# A nanobody against a DUF952 domain-containing protein

The target is a DUF952 domain-containing protein from Acetobacteraceae: MSQSLCHVATEADWSAAQAGEVYAPAALARDGFLHCCTEAQLGFVLARHFTGATGLLVLRFDPDRVGAAIEWVRSEPDQDPFPHLFGPLPTAAIVSATPA

The starting binder is a nanobody (VHH): QVQLQESGGGLVQAGGSLRVSCAASGRTSSISVYAWFRQAPGKEREFLAAMPIELETKYGDSVRGRFTISRDYAKNSVDLQLDGLRPEDTAVYYCAAMRYYRNVDDPSNYDYWGQGTQVTVSS

Computed backbone of the complex, before any changes:
Amino acid sequence: MSQSLCHVATEADWSAAQAGEVYAPAALARDGFLHCCTEAQLGFVLARHFTGATGLLVLRFDPDRVGAAIEWVRSEPDQDPFPHLFGPLPTAAIVSATPA
Amino acid sequence: QVQLQESGGGLVQAGGSLRVSCAASGRTSSISVYAWFRQAPGKEREFLAAMPIELETKYGDSVRGRFTISRDYAKNSVDLQLDGLRPEDTAVYYCAAMRYYRNVDDPSNYDYWGQGTQVTVSS
């Protein structure tokens, strides 16, 4: 796949990931996966889940460089699916981190 | 439309535990936050815990360390484990859901509410 996927992260969690080899926020343990999206879905995700939140970065990563499974989940039959990453995100797979 | 239905309330002795559960149905993909509140007679609704879908869990100060919110993705439920119960925890416990993320401890921000489940703690 030539297209990056996106994950919205806090600055604190991104800083912690840069000190090591993986991005693995508390939400990964809580949920069992990381919520991700395509670039086209990013505006919707930011508006729904992150309005008014500060200190956020968009992590763009190469899905071919992650070790964990990506499942594309469709919440409604007539909506495009969203990618869920079932494991930590290796920092080596992250191609950019930009302010949300 | 989202429907929320609480269950698991009941009578318990002080020091005991209960698990209350919130089953969510309908267009649940529209939800950004699930939360639990409670209301005792003559008091305002009190924030207990919130689980934003994309952000970290938050607890009210009075229940931190005693109550635990969790989500069961298979059952599409949001549960609140109530430990170390005291008579002052006696209240109706309400599940709530918010479509667009906002301040989670303000009940006016929640779009959907369950009918509540009674928890009574005897001395």
């Amino acid at each position: 796949m030539s297209q990056s996927l996106c994950h919205v992260a806090t600055e604190a969690d991104w800083s912690a990931a840069q000190a090591g080899e993986v991005y693995a926020p508390a939400a990964l343990a809580r949920d069992g996966f990381l919520h991700c999206c395509t670039e086209a879905q990013l505006g919707f995700v930011l508006a729904r889940h992150f309005t008014g939140a500060t200190g956020l970065l968009v992590l763009r990563f190469d899905p071919d460089r992650v070790g964990a499974a990506i499942e594309w989940v469709r919440s409604e039959p007539d909506q495009d699916p969203f990618p869920h990453l079932f494991g930590p995100l290796p920092t080596a797979a992250i191609v950019s981190a930009t302010p949300a | 439309q989202v429907q929320l239905q609480e269950s698991g309330g009941g009578l318990v002795q002080a020091g005991g535990s209960l698990r209350v559960s919130c089953a969510a149905s309908g267009r649940t993909s529209s939800i950004s936050v699930y939360a639990w509140f409670r209301q005792a007679p003559g008091k305002e609704r009190e924030f207990l815990a919130a689980m934003p879908i994309e952000l970290e869990t938050k607890y009210g100060d009075s229940v931190r360390g005693r109550f635990t919110i969790s989500r069961d993705y298979a059952k599409n439920s949001v549960d609140l484990q109530l430990d170390g119960l005291r008579p002052e925890d006696t209240a109706v416990y309400y599940c709530a859901a918010m479509r667009y993320y906002r301040n989670v401890d303000d009940p006016s921000n929640y779009d959907y509410w369950g009918q509540g489940t009674q928890v009574t703690v005897s001395s």

Residues are numbered sequentially along each chain, not by an antibody scheme. The site centers on the target's helical residues R48 and H49, which meet the binder's CDR1 and CDR3. The binder's CDR2 hydrogen-bonds to target R30 and lies against H35, H49 and F50. Elsewhere, binder S29 reaches target E76, and framework residue Y73 rests on target D31 and F33.

Every structure and outcome here is computed, with no measured affinity behind it. Each variant is made from, and compared with, the best design so far, called the parent.

## The loops around target R48, H49 and R30

By the model's reckoning, the Y101->Q variant is a far weaker binder than the parent. Binder Y101 forms a main-chain hydrogen bond with target R48 and lays its ring against H49. Glutamine could keep the bond but has no ring, and the variant cannot be placed reliably, which suggests that the side chain matters.

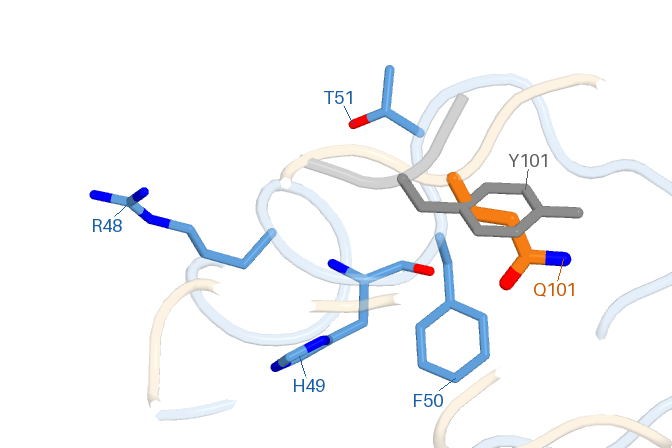
Y101->Q near target R48, H49 and F50, with the old side chain gray, the new one orange and target residues blue. Throughout, dashed lines are the polar contacts of just the one model drawn; some don't hold up in repeat predictions, and the text doesn't count them.

Together, S30->T and E54->D presumably make the binder far inferior to the parent in predicted binding. Binder S30 bonds to target R48 through the backbone, while binder E54 lies against H35, H49 and F50. Threonine adds a branch and aspartate shortens the reach, but no dependable complex emerges, and their effects cannot be separated.

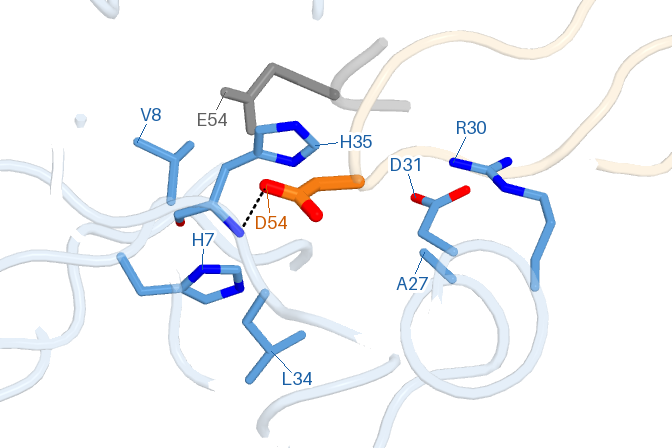
E54->D with target residues including R30, D31 and H35.

Predictions for P52->D with Y100->M suggest much poorer binding. Binder P52 makes a backbone hydrogen bond to target R30, and binder Y100 covers A47 and R48. The pair removes both a rigid proline and an aromatic face. Either loss could matter, and the variant's position on the target is uncertain.

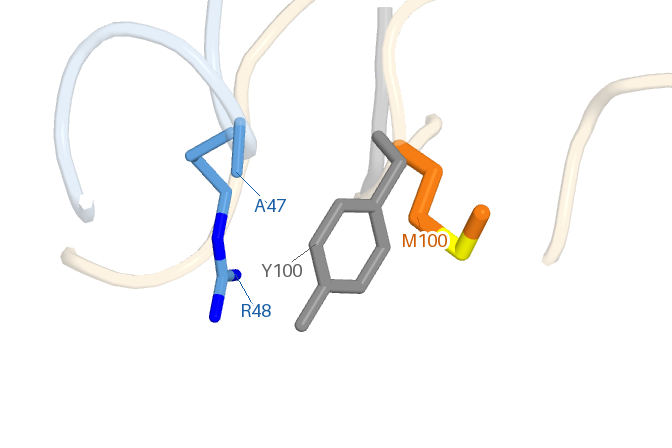
Y100->M beside target A47 and R48, with the variant laid onto the parent's pose.

The S32->G variant is modelled as a much weaker binder than the parent. The small binder S32 nestles against target R48 and H49. Glycine removes that side chain and may loosen CDR1, and no clear binding arrangement is found.

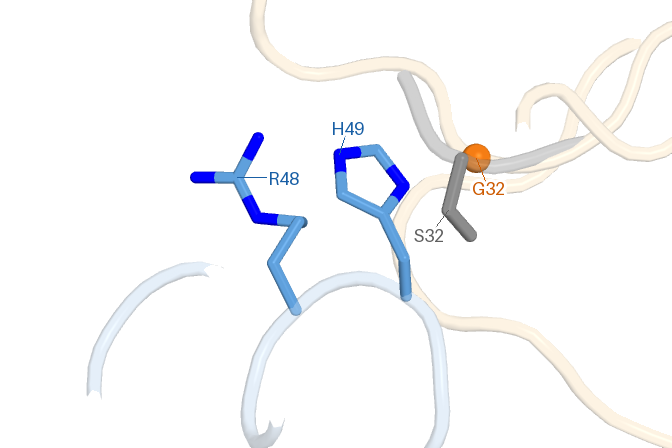
S32->G beside target R48 and H49.

Y101->W is expected to leave the binder far inferior to the parent. Tryptophan keeps an aromatic surface to offer target H49, yet this variant also lacks a trustworthy pose. Since glutamine fares badly too, the position seems to need tyrosine's particular shape or its hydroxyl.

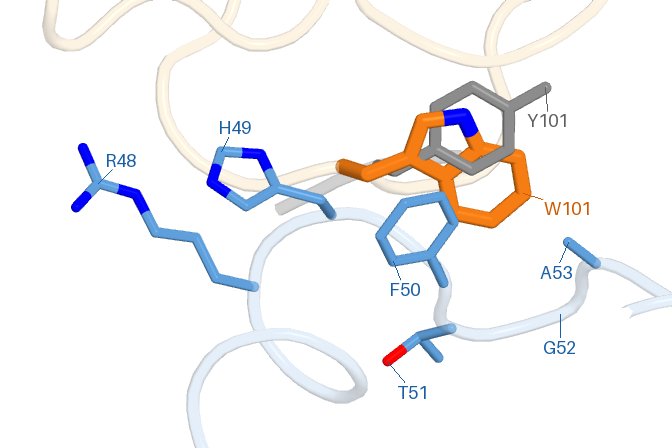
Y101->W beside target residues R48 through A53.

Modelling S32->E suggests much poorer binding. A glutamate might in principle pair with target R48, but no convincing complex forms. Taken with the glycine result, this implies that the space beside R48 and H49 suits a small side chain better than none or a long, charged one.

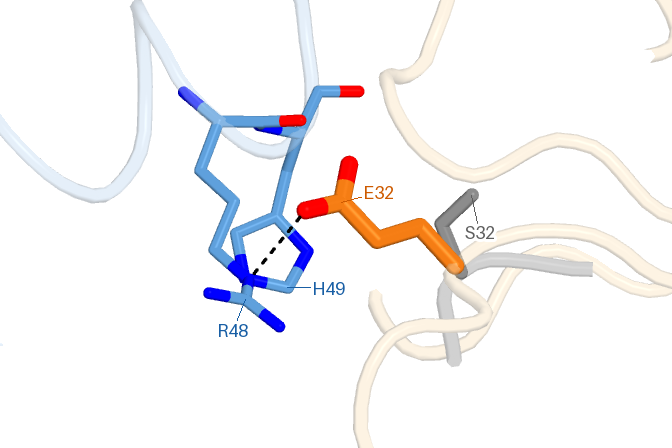
S32->E beside target R48 and H49.

By the model's reckoning, the T57->S variant binds far more weakly than the parent. Binder T57 hydrogen-bonds to target R30, and serine retains a hydroxyl that could do the same. The pose is nonetheless unresolved, and the contacts do not explain so large a penalty.

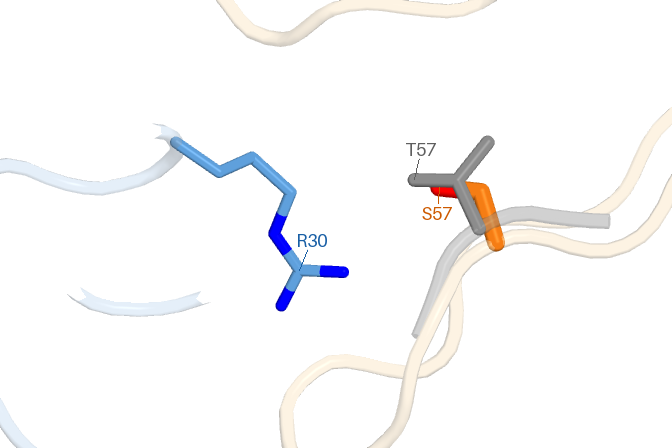
T57->S beside target R30.

E54->Q makes the binder superior to the parent in predicted binding. Binder Q54 touches target H35, H49 and F50, just as the glutamate does. The likely benefit is the removal of charge at nearly constant size, since a neutral amide costs less than a carboxylate to shield from water among these rings. This variant becomes the parent.

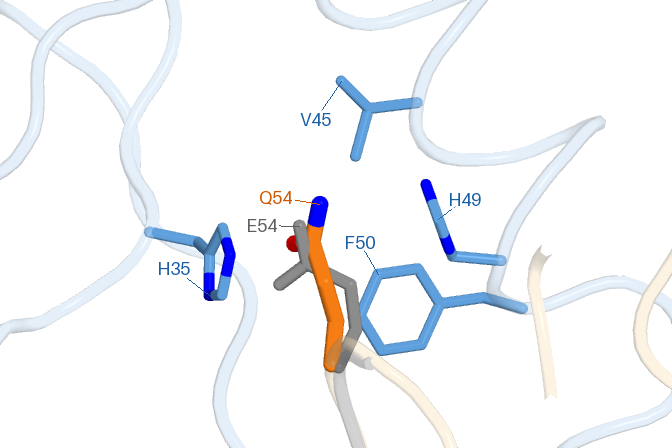
E54->Q among target H35, V45, H49 and F50.

## CDR1 and the target's charged residues

Predictions for S30->D suggest better binding. Binder D30 keeps the serine's backbone hydrogen bond to target R48, and now also leans on that arginine and forms a salt bridge with it. Binder R27 gains a salt bridge to target E76 as well. Improved charge pairing along CDR1 is the probable cause, and D30 is carried forward with Q54.

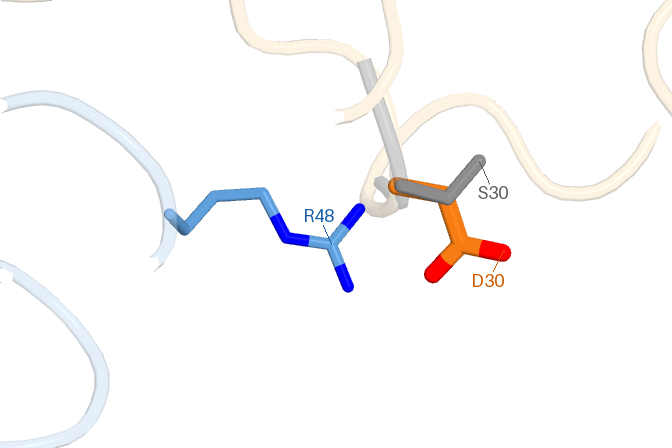
S30->D beside target R48.

The variant combining D30->Y and I31->E is modelled as a weaker binder than the parent. Binder Y30 keeps the backbone bond to target R48 and touches S75, while the salt bridge passes to binder E31, where isoleucine only grazed the target. Binder S32 gains hydrogen bonds to R48 and H49 but fits less closely against R48, and binder S29 loses its hold on E76. The new contacts apparently do not repay the losses, though neither replacement can be blamed alone.

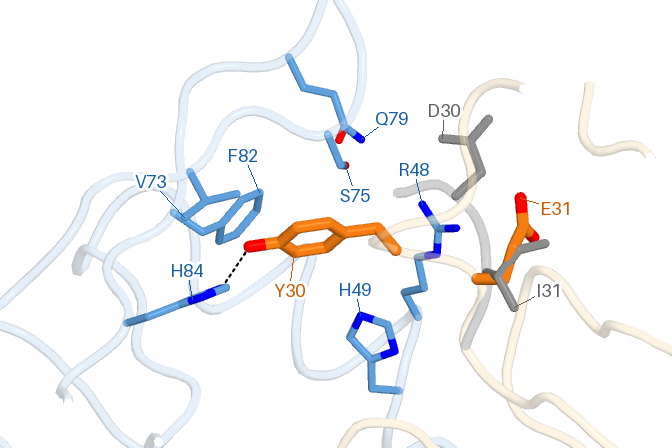
D30->Y and I31->E near target R48, H49 and S75, with the parent laid onto the new pose.

## CDR2 at target R30 and F50, and the flanking loops

T57->P is expected to make the binder inferior to the parent. Proline cannot reproduce the threonine's hydrogen bond and scarcely reaches target R30. Binder P52 and I53 also lose their backbone bonds to that arginine, and binder D30 sits less closely against R48. A new salt bridge from binder E56 to target R30 seems insufficient to replace the disrupted network.

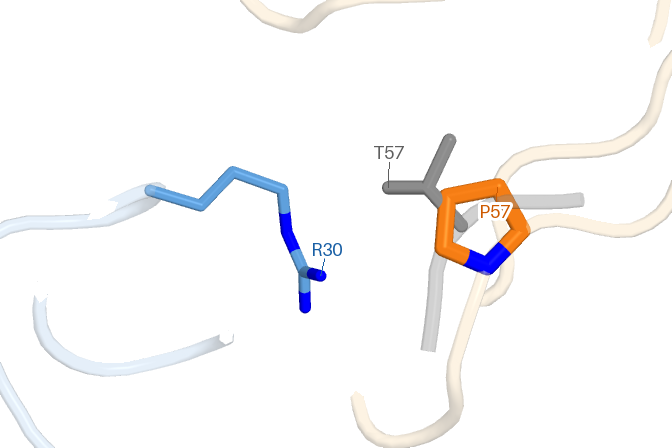
T57->P beside target R30.

Modelling R27->I with L55->R suggests much poorer binding. Binder R27 forms salt bridges with target E76 and D78, which isoleucine cannot make. Binder L55 rests on F50 and bonds to target R30 through the backbone, so arginine there would bring charge to a hydrophobic contact. With both replacements present and no reliable pose, their shares are unknown.

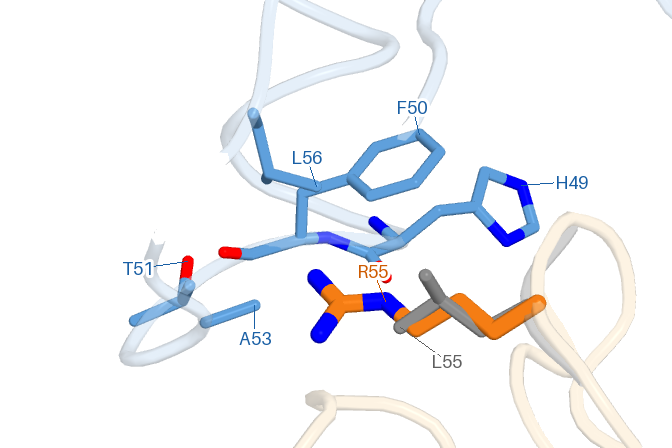
L55->R near target H49, F50 and L56, with the variant laid onto the parent's pose.

By the model's reckoning, the R27->P variant is a far weaker binder than the parent. The salt bridges to target E76 and D78 disappear, and proline only brushes E76. Lost charge pairing is a plausible cause, although proline may also constrain the loop.

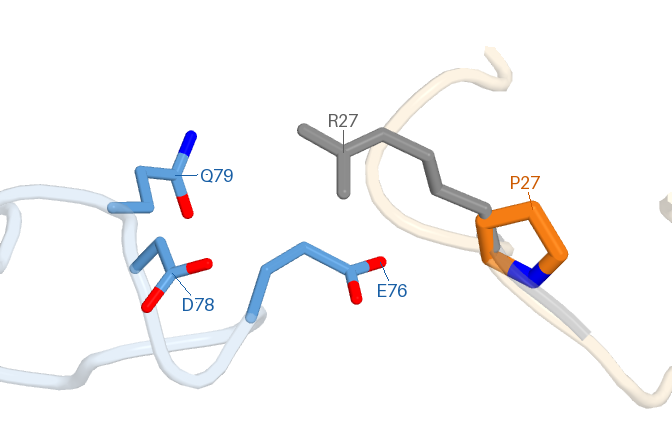
R27->P near target E76, D78 and Q79.

Together, T57->Q and Y100->W make the binder superior to the parent in predicted binding. Binder Q57 preserves the hydrogen bond to target R30. Binder W100 spreads across F44, A47 and R48, where the parent's tyrosine lies only against R48, although binder D30 loses some close contact with that arginine. The broader aromatic surface may help, but neither replacement is tested alone. Both pass into the new parent.

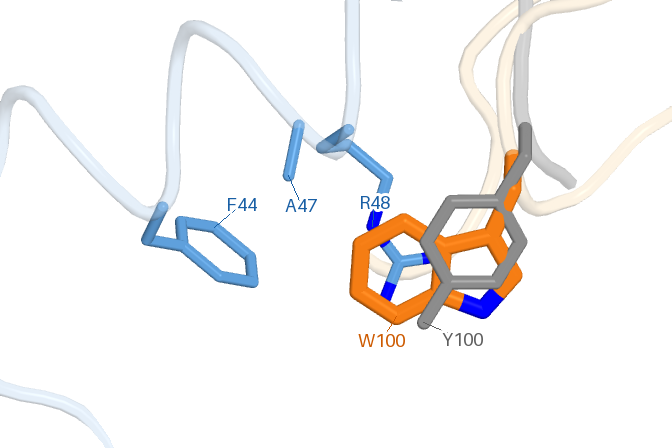
Y100->W against target F44, A47 and R48.

Predictions for L55->F suggest much poorer binding. Binder F55 keeps the leucine's contacts with target F50 and R30 and adds V8, A9, T10 and L56, while binder S29, Q54 and E56 also find new partners. However, binder D30 loses its backbone bond to R48, S32 draws away from R48, and I53 leaves H49. The larger ring seems to shift the binder, trading central contacts for peripheral ones.

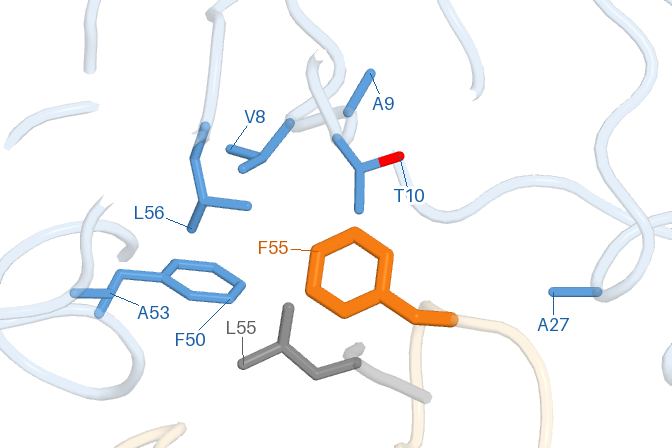
L55->F among target V8, A9, T10, F50 and L56.

## CDR1 side chains at target H49 and E76

Made in the current parent, the S32->G variant is modelled as a far weaker binder. This time a pose is available, and glycine hardly touches target R48 or H49, where serine fits closely. Binder I53 also loses contact with H35. An unfavorable approach between binder R99 and target R48 is relieved, but this apparently does not make up for the looser fit.

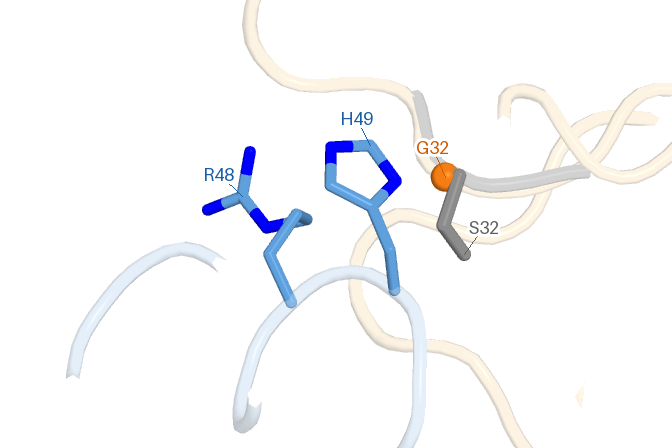
S32->G next to target R48 and H49.

R27->V is expected to leave the binder far inferior to the parent in binding the target. Valine still lies against target E76 but cannot form salt bridges with it or with D78. Every variant lacking this arginine fares much worse, which points to its positive charge and reach as the useful features.

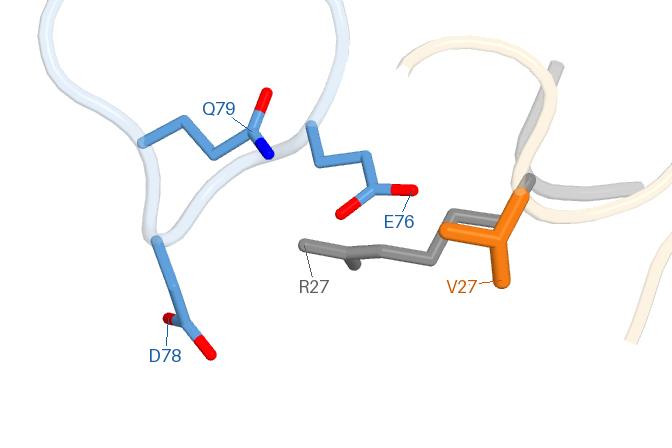
R27->V near target E76, D78 and Q79.

## What the target wants from a binder

The best design carries S30->D, E54->Q, T57->Q and Y100->W. It has a confidently modelled interface and is predicted to bind far better than the starting nanobody.

Its sequence is: QVQLQESGGGLVQAGGSLRVSCAASGRTSDISVYAWFRQAPGKEREFLAAMPIQLEQKYGDSVRGRFTISRDYAKNSVDLQLDGLRPEDTAVYYCAAMRWYRNVDDPSNYDYWGQGTQVTVSS

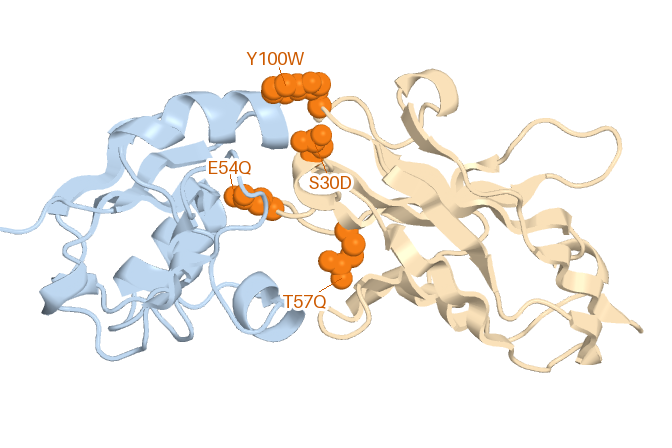
The whole final complex, with the target pale blue, the binder pale orange and side chains that differ from the start as orange spheres.

In CDR1, the predictions favor complementary charges: binder R27 for target E76 and D78, and binder D30 for target R48. They also favor a small serine at binder position 32, fitted against R48 and H49.

In CDR2, they favor a neutral glutamine at position 54 among target H35, H49 and F50, with leucine at 55 against F50. Target R30 is held by backbone bonds from binder P52, I53 and L55 and by a polar residue at 57. Threonine serves there, as does glutamine alongside W100, but serine and proline are disfavored.

In CDR3, they favor tyrosine at position 101 against target H49 and F50. An aromatic residue at 100 covers R48, with tryptophan extending to F44, though its benefit is seen only together with Q57.

The predictions argue against removing the charge at binder position 27, using glycine or glutamate at 32, enlarging L55, or exchanging Y101 for glutamine or tryptophan. Added contacts appear worthwhile only when the binder keeps its fit around target R30, R48, H49 and E76.